User: The target is DNA damage-inducible protein 1 from Saccharomyces cerevisiae: MRGSHHHHHHGSDLTISNELTGEIYGPIEVSEDMALTDLIALLQADCGFDKTKHDLYYNMDILDSNRTQSLKELGLKTDDLLLIRGKISNSKLN

The starting antibody Fv, numbered sequentially along its heavy (H:) and light (L:) chains, is: VH: QVQLKESGPGLVAPSQSLSITCTVSGLSATYPFDNWVRQPPGKGLEWLGMISTFGEELYNSTLKSRLSISKDNSKSQIFLKMNSLQTIDDARYYCVRQVLGRNPSFYWGQGTLVTVSA VL: QAVVTQESALTTSPGETVTLTCRSSTGAIKPRHYVNWVQEKPDHLFTGLIGARDKRVPGVPARFSGSLIGDKAALTITGAQTEDEAIYFCALGLKDQWVFGGGTKLTVL

Folding the sequences together gives this model.
Amino acid sequence: MRGSHHHHHHGSDLTISNELTGEIYGPIEVSEDMALTDLIALLQADCGFDKTKHDLYYNMDILDSNRTQSLKELGLKTDDLLLIRGKISNSKLN
Amino acid sequence: QVQLKESGPGLVAPSQSLSITCTVSGLSATYPFDNWVRQPPGKGLEWLGMISTFGEELYNSTLKSRLSISKDNSKSQIFLKMNSLQTIDDARYYCVRQVLGRNPSFYWGQGTLVTVSA
Amino acid sequence: QAVVTQESALTTSPGETVTLTCRSSTGAIKPRHYVNWVQEKPDHLFTGLIGARDKRVPGVPARFSGSLIGDKAALTITGAQTEDEAIYFCALGLKDQWVFGGGTKLTVL
């Protein structure tokens, strides 16, 4: 038994950890068919994400916030963890 | 499965520093977040700070100037250092491993009692 | 400075349903907010019960459930048992990371 969102299908209930502020969000209900750009918009609206200052990490790797692929196509699994981290700056490089 | 054990000094003289080691054993999660929490006698729980998977440190803002958290992944150890202890710092100190995402879990140590006295 | 408030004490009986609540001074607890519930038993035995508002930690009995009720987070024990007598803390993942409630002493008579 499986549906895209409502059908007691265990949709992706993401957890978002902001390593800069310590804020943790979850469960964040998403659809595997959602484009990454749509997820980014949700995070900017609800979870303090600012794509000009932050990077989003999955499995220790940066997700390119401009990708239009679905979460499924990017390999994000149900109940996964995403991290919000600051972008590297020149002061950090010193 | 996951077990945490704190090892600390027991007694600390006023104005001295506290160092506690947390040793973690058992299978670990992909993205652990390691926290220090204390409970003063007869009181509630107070979060002290944490160290993330990437090594980022966050501290309770009221205590930040006195705290340092670090880890040694090769030994599966997390460290708490706290400076300038006074009797108000009497508490049981716990390390707590939090697993976020897929099967969220909290693993608590037994805690170690710290008493500040001359 | 966020303050998280819980009932100081509640009394129930074996087989009854009891609900513990958790309120934040910073405002209503929203669906996106991260809520944990932790049980303390003698002597200083802490066990995680619920994470991510309503996700039961593996091995926790099904009688424990988490939810939102109005502006508050809630822990419900459906069919309380005598071994459920304990202190229950909620913790919120707020800007200063974790803010713990004062704890609710649950008595089961």

Model: Every structure and effect described here is computed by a predictive model, and none is measured.

User: The first trial combines H:Pro32→Tyr and H:Phe33→His. What happens?

Model: The pair is predicted to stabilize the complex. In CDR-H1, H:Phe33 rests against the target's Leu81, whereas histidine hydrogen-bonds to the target's Glu19. H:Tyr31 also gains a bond to Glu19, while H:Ser52 loses one. H:32 makes no lasting contact either way. A polar partner may suit this acidic loop residue, though neither mutation is tested alone. Both enter the parent sequence.

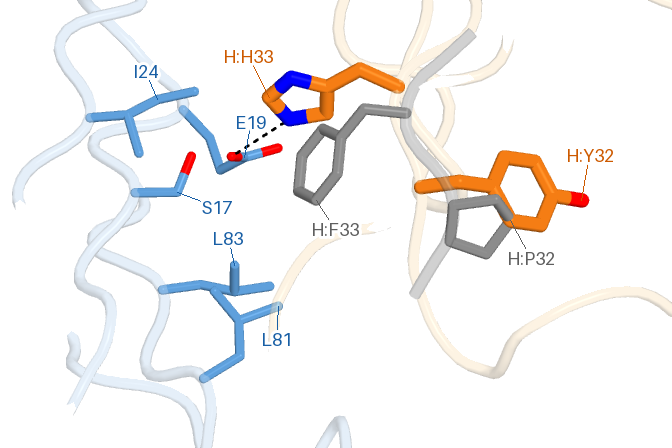
H:Phe33→His and H:Pro32→Tyr near Ser17, Glu19, Ile24 and Leu81, with old side chains gray, new ones orange and target residues blue. Each close-up shows one of several predicted models, with close polar atoms joined by dashes; the text counts only contacts that most of the models share.

User: What about H:Phe106→Glu with L:Gly93→Ser?

Model: These too are predicted to stabilize the complex, and both are kept. L:Gly93 in CDR-L3 only grazes the target's Glu23 and Ile24, but serine packs against Ile24 and hydrogen-bonds to its backbone. H:His33 trades Glu19 for a bond to Ser17 and contact with Ile24. H:106 stays clear of the target, so a closer fit around Ile24 is a plausible explanation.

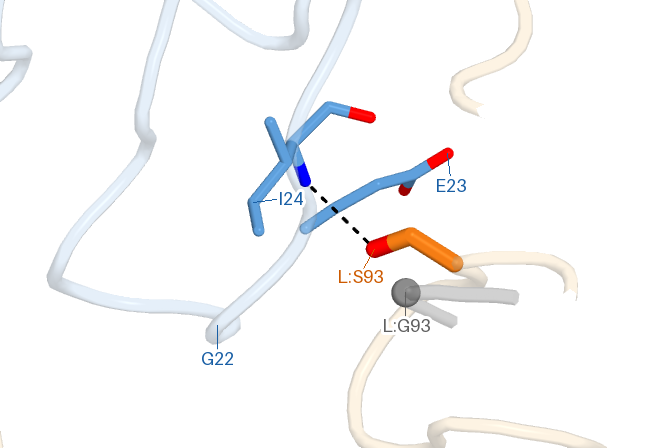
L:Gly93→Ser beside the target's Gly22, Glu23 and Ile24.

User: How do H:Tyr31→Met and L:Tyr34→Asn fare?

Model: They are predicted to destabilize the complex strongly. In the parent sequence, H:Tyr31 hydrogen-bonds to Ser17 and Glu19 and touches Leu81 and Leu83, while L:Tyr34 in CDR-L1 covers Thr15, Ile24, Tyr25 and Gly26. Methionine lacks the hydroxyl, and asparagine lacks the broad ring. The model finds no reliable placement for the variant, so the cause remains uncertain.

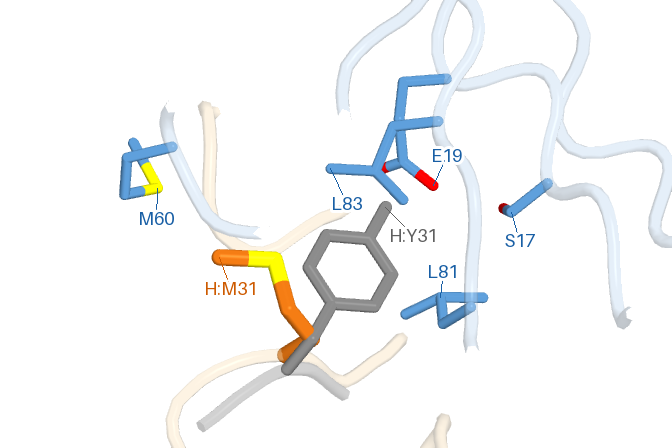
H:Tyr31→Met with the target's Ser17, Glu19, Leu81 and Leu83.

User: And H:His33→Arg with L:Ser93→Gly?

Model: Predicted stability is essentially unchanged, so the parent sequence stays. Arginine preserves histidine's contacts with Ser17 and Ile24 and also reaches the backbone of Gly22. Glycine gives up serine's packing on Ile24 but still bonds to it, backbone to backbone. Either both mutations are tolerated or their effects cancel.

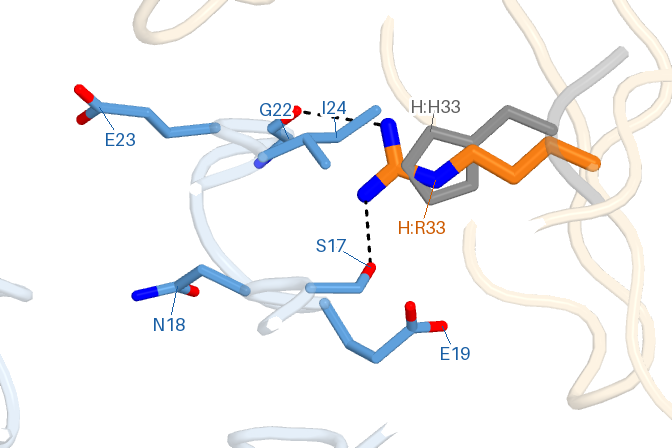
H:His33→Arg near the target's Ser17, Glu19, Gly22 and Ile24.

User: Suppose L:Ser93→Gly comes with L:Lys95→Pro instead?

Model: That combination is predicted to destabilize the complex sharply. L:Lys95 lies against Thr21 and bonds to Glu23 through its backbone; proline merely touches Glu23. L:Gly93 now loses hold of Ile24. Since glycine retains that bond in the previous trial, suspicion falls on proline, which has no backbone NH and may distort CDR-L3.

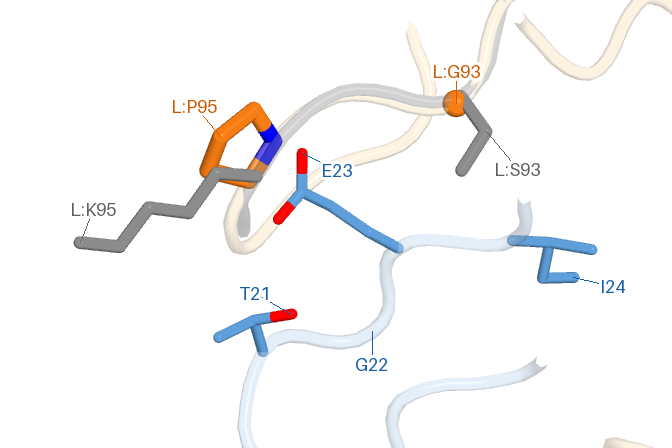
L:Lys95→Pro and L:Ser93→Gly along the target's Thr21 to Ile24.

User: What do L:Asp54→Leu and L:Leu94→Gln do?

Model: A large destabilization is predicted. L:Asp54 in CDR-L2 only brushes Pro27, and leucine makes no stable contact. L:94 skims Glu23 before and after. Elsewhere, H:Tyr31 loses Glu19 while H:His33 gains it. These contacts do not explain so large an effect.

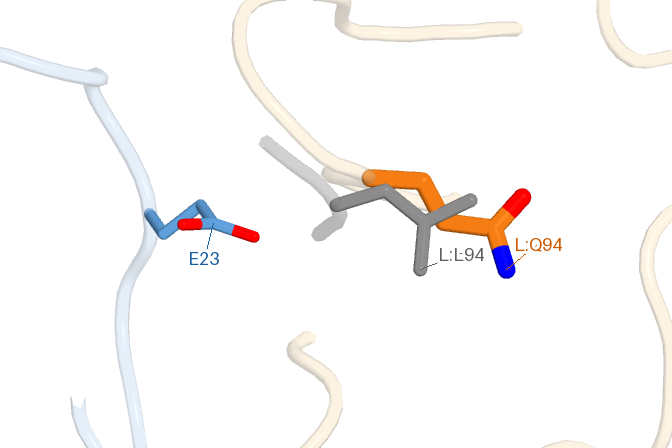
L:Leu94→Gln next to the target's Glu23.

User: Next is H:Leu100→Phe with L:Tyr34→Thr.

Model: Together they are predicted to destabilize the complex severely. Phenylalanine in CDR-H3 touches Ile24 and Leu81, just as leucine does. L:Thr34 keeps Ile24 and adds hydrogen bonds to the backbone of Ile24 and Gly26, but loses tyrosine's packing on Thr15, Tyr25 and Gly26. The new bonds may be a poor substitute for the ring, though phenylalanine could also contribute.

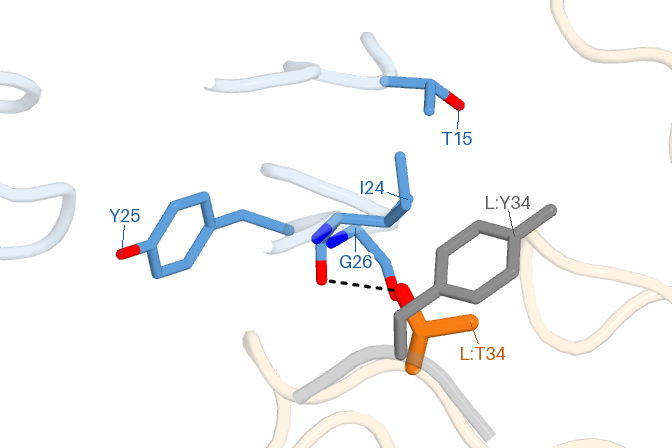
L:Tyr34→Thr against the target's Thr15, Ile24, Tyr25 and Gly26.

User: What is the result of H:Tyr31→Arg and L:Ala52→Tyr?

Model: The complex is predicted to be much less stable, with no dependable binding arrangement. Arginine could in principle pair with Glu19, but it brings charge to where H:Tyr31 meets Leu81 and Leu83. L:Ala52 sits just beside Gly26 and Pro27, where tyrosine may not fit. Either could be responsible.

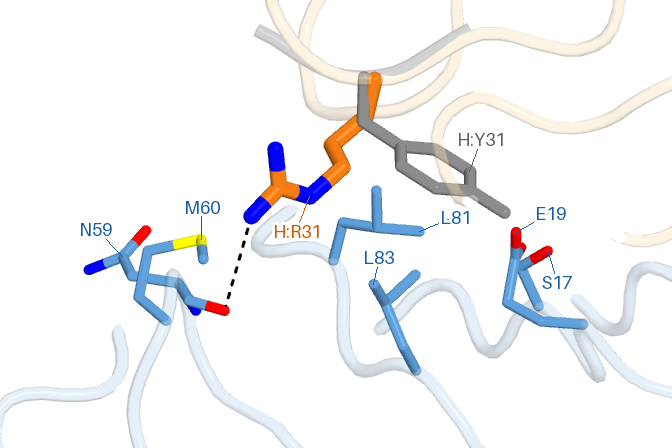
H:Tyr31→Arg near the target's Ser17, Glu19, Leu81 and Leu83.

User: How about H:Phe54→Asp and L:Arg53→Phe?

Model: This pair is predicted to destabilize the complex greatly, and the new contacts cannot be modelled with confidence. H:Phe54 in CDR-H2 nestles against Glu19, Met60, Leu83 and Arg85, while L:Arg53 leans on Pro27. Aspartate would remove a greasy ring and put negative charge beside Glu19, a likely cost even with Arg85 nearby. The share due to L:Phe53 is unknown.

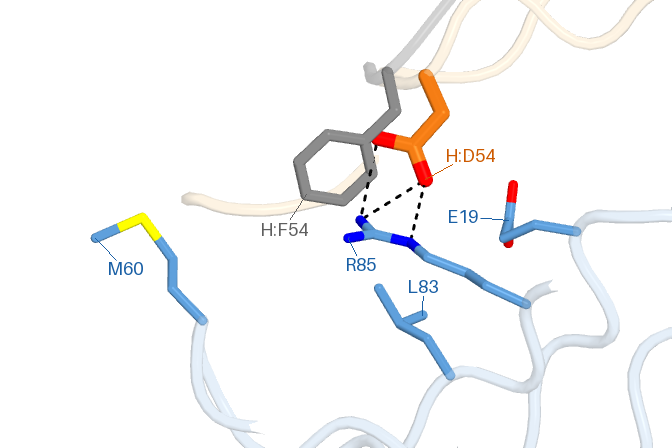
H:Phe54→Asp among the target's Glu19, Met60, Leu83 and Arg85.

User: And H:Tyr31→Ser together with L:Trp98→Arg?

Model: These are predicted to stabilize the complex, and both join the parent sequence. Serine gives up tyrosine's bonds to Ser17 and Glu19 and only grazes Met60, Leu81 and Leu83. However, H:His33 regains Glu19, and H:Ser52 now packs on that residue and bonds to its backbone. L:98 has no persistent contact in either form. A small H:31 may let its neighbors engage Glu19, which would fit the methionine and arginine results, but none of these mutations is isolated.

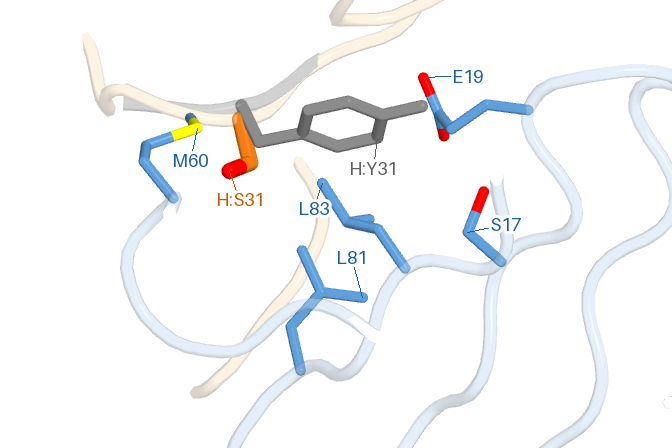
H:Tyr31→Ser with the target's Ser17, Glu19, Met60, Leu81 and Leu83.

User: What follows from H:Arg102→Tyr and L:Arg32→Glu?

Model: The prediction is a heavily destabilized complex with no well-defined placement. H:Arg102 forms a salt bridge with Asp80 and a backbone bond with Asp79, despite lying near the positive Lys77. L:Arg32 packs on Tyr25 and Asp46 and bonds to the backbone of Gly26 and Asp46. Losing the salt bridge and setting glutamate beside Asp46 are both plausible costs.

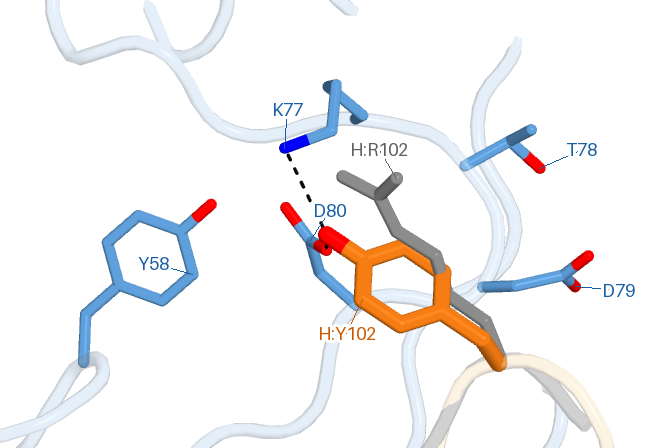
H:Arg102→Tyr beside the target's Lys77, Asp79 and Asp80.

User: What about L:Tyr34→Asp with L:Ser93→Ile?

Model: They are predicted to destabilize the complex substantially, and the binder shifts on the target. Of tyrosine's four partners, aspartate retains only Ile24. L:Ile93 loses serine's packing and backbone bond with Ile24, touching Gly22 and Glu23 instead. CDR-H2 also loses bonds to Glu19. Removing a ring and adding branched bulk may together spoil the fit along this strand.

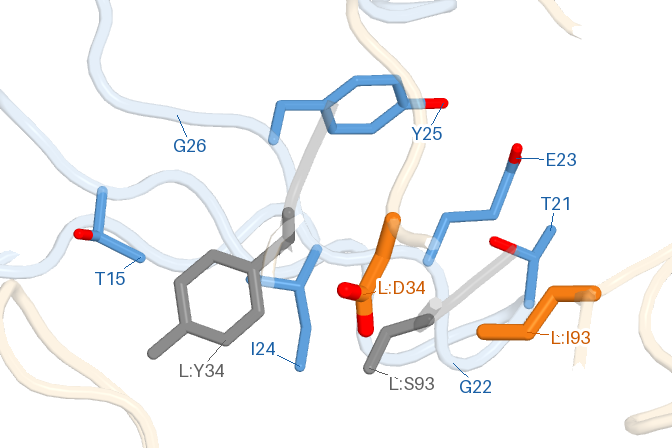
L:Tyr34→Asp and L:Ser93→Ile near the target's Thr15 and Gly22 to Gly26.

User: Then L:Arg32→Pro and L:Ser93→Trp?

Model: Here the predicted destabilization is large. Proline keeps the backbone bond to Gly26 and adds packing on Ile28 and Cys47, but loses arginine's bond to Asp46. Tryptophan spreads over Gly22, Glu23 and Ile24 without serine's backbone bond, and CDR-H2 again loosens from Glu19. As with isoleucine, bulk at L:93 may hold the backbones apart, so the wider contact need not help.

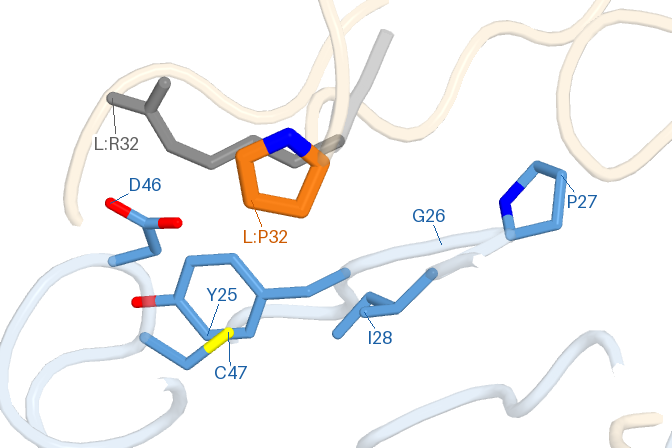
L:Arg32→Pro near the target's Tyr25, Gly26, Ile28, Asp46 and Cys47.

User: How do H:Thr30→Ile and H:Leu100→Ser turn out?

Model: They are predicted to leave the complex far less stable. H:Ile30 packs on Met60, which threonine only brushes. Serine, however, hardly reaches Ile24 and Leu81, the hydrophobic pair that H:Leu100 covers, and CDR-H2 loses bonds to Glu19. Uncovering that pair probably costs more than any gain at Met60.

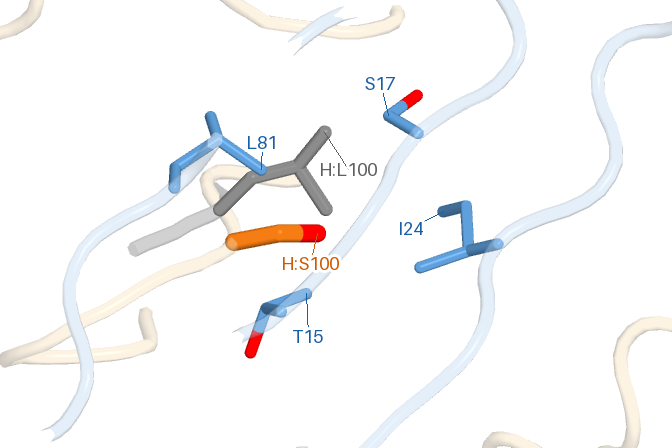
H:Leu100→Ser facing the target's Thr15, Ile24 and Leu81.

User: And H:Leu58→Ala with H:Leu100→Phe?

Model: This is predicted to destabilize the complex, though less drastically. Alanine loses most of H:Leu58's contact with Thr21, phenylalanine again keeps Ile24 and Leu81, and CDR-H2 bonds to Glu19 are lost. The milder result hints that L:Tyr34→Thr drives much of the earlier loss with phenylalanine, although the parent sequences differ.

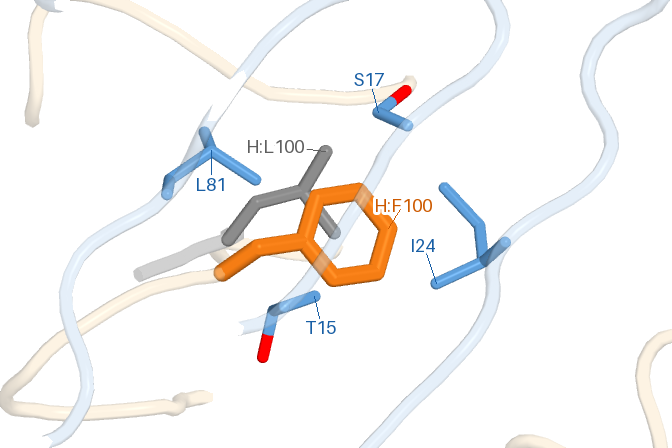
H:Leu100→Phe with the target's Thr15, Ile24 and Leu81.

User: What happens with H:Arg102→Glu and L:Tyr34→Ile?

Model: A major destabilization is predicted, along with a displaced binder. Glutamate still touches Asp79 but loses arginine's backbone bond and its salt bridge with Asp80; both aspartates would be expected to repel it. Isoleucine retains tyrosine's packing on Ile24, Tyr25 and Gly26 but misses Thr15. The charge reversal is a likely cause, though the lost ring may matter too.

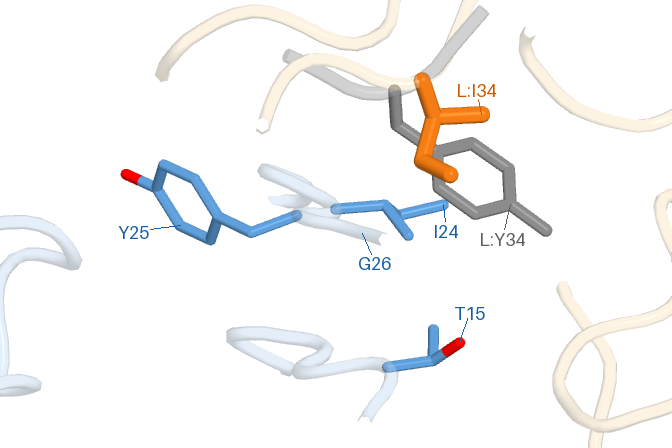
L:Tyr34→Ile against the target's Thr15, Ile24, Tyr25 and Gly26.

User: Which design is best overall, and what does this target want?

Model: The best carries H:Tyr31→Ser, H:Pro32→Tyr, H:Phe33→His, H:Phe106→Glu, L:Gly93→Ser and L:Trp98→Arg. Its complex is confidently modelled and predicted to be far more stable than the starting one. Its sequence is: VH: QVQLKESGPGLVAPSQSLSITCTVSGLSATSYHDNWVRQPPGKGLEWLGMISTFGEELYNSTLKSRLSISKDNSKSQIFLKMNSLQTIDDARYYCVRQVLGRNPSEYWGQGTLVTVSA VL: QAVVTQESALTTSPGETVTLTCRSSTGAIKPRHYVNWVQEKPDHLFTGLIGARDKRVPGVPARFSGSLIGDKAALTITGAQTEDEAIYFCALSLKDQRVFGGGTKLTVL

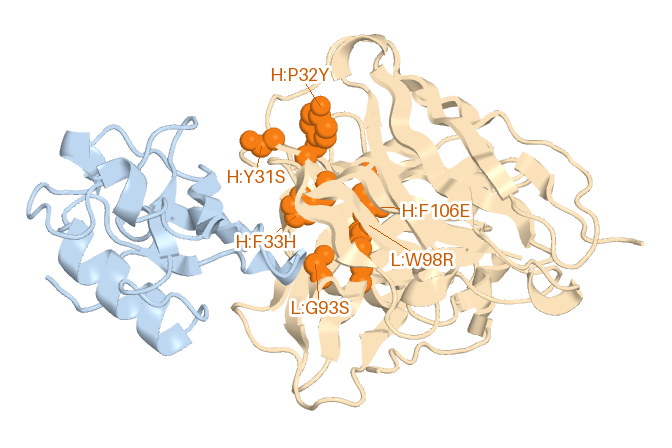
The final complex, with the target pale blue, the binder pale orange and side chains that differ from the start as orange spheres.

The predictions favor close coverage of the target strand around Ile24: an aromatic ring at L:34, leucine at H:100 reaching across to Leu81, and a small residue at L:93 that permits backbone bonding. They favor hydrogen bonds to Ser17 and Glu19 from H:His33, and to Glu19 from H:Ser52 through H:Phe54, with a small residue at H:31. H:Phe54 also supplies hydrophobic packing on Met60 and Leu83. Positive side chains suit the acidic sites, with H:Arg102 at Asp80, L:Lys55 at Asp13 and Asp79, and L:Arg32 near Asp46.

They argue against acidic residues at H:54, H:102 or L:32, bulk at L:93, proline at L:95, and shrinking L:Tyr34 or H:Leu100. Since every trial pairs two mutations, these preferences for individual positions remain inferences.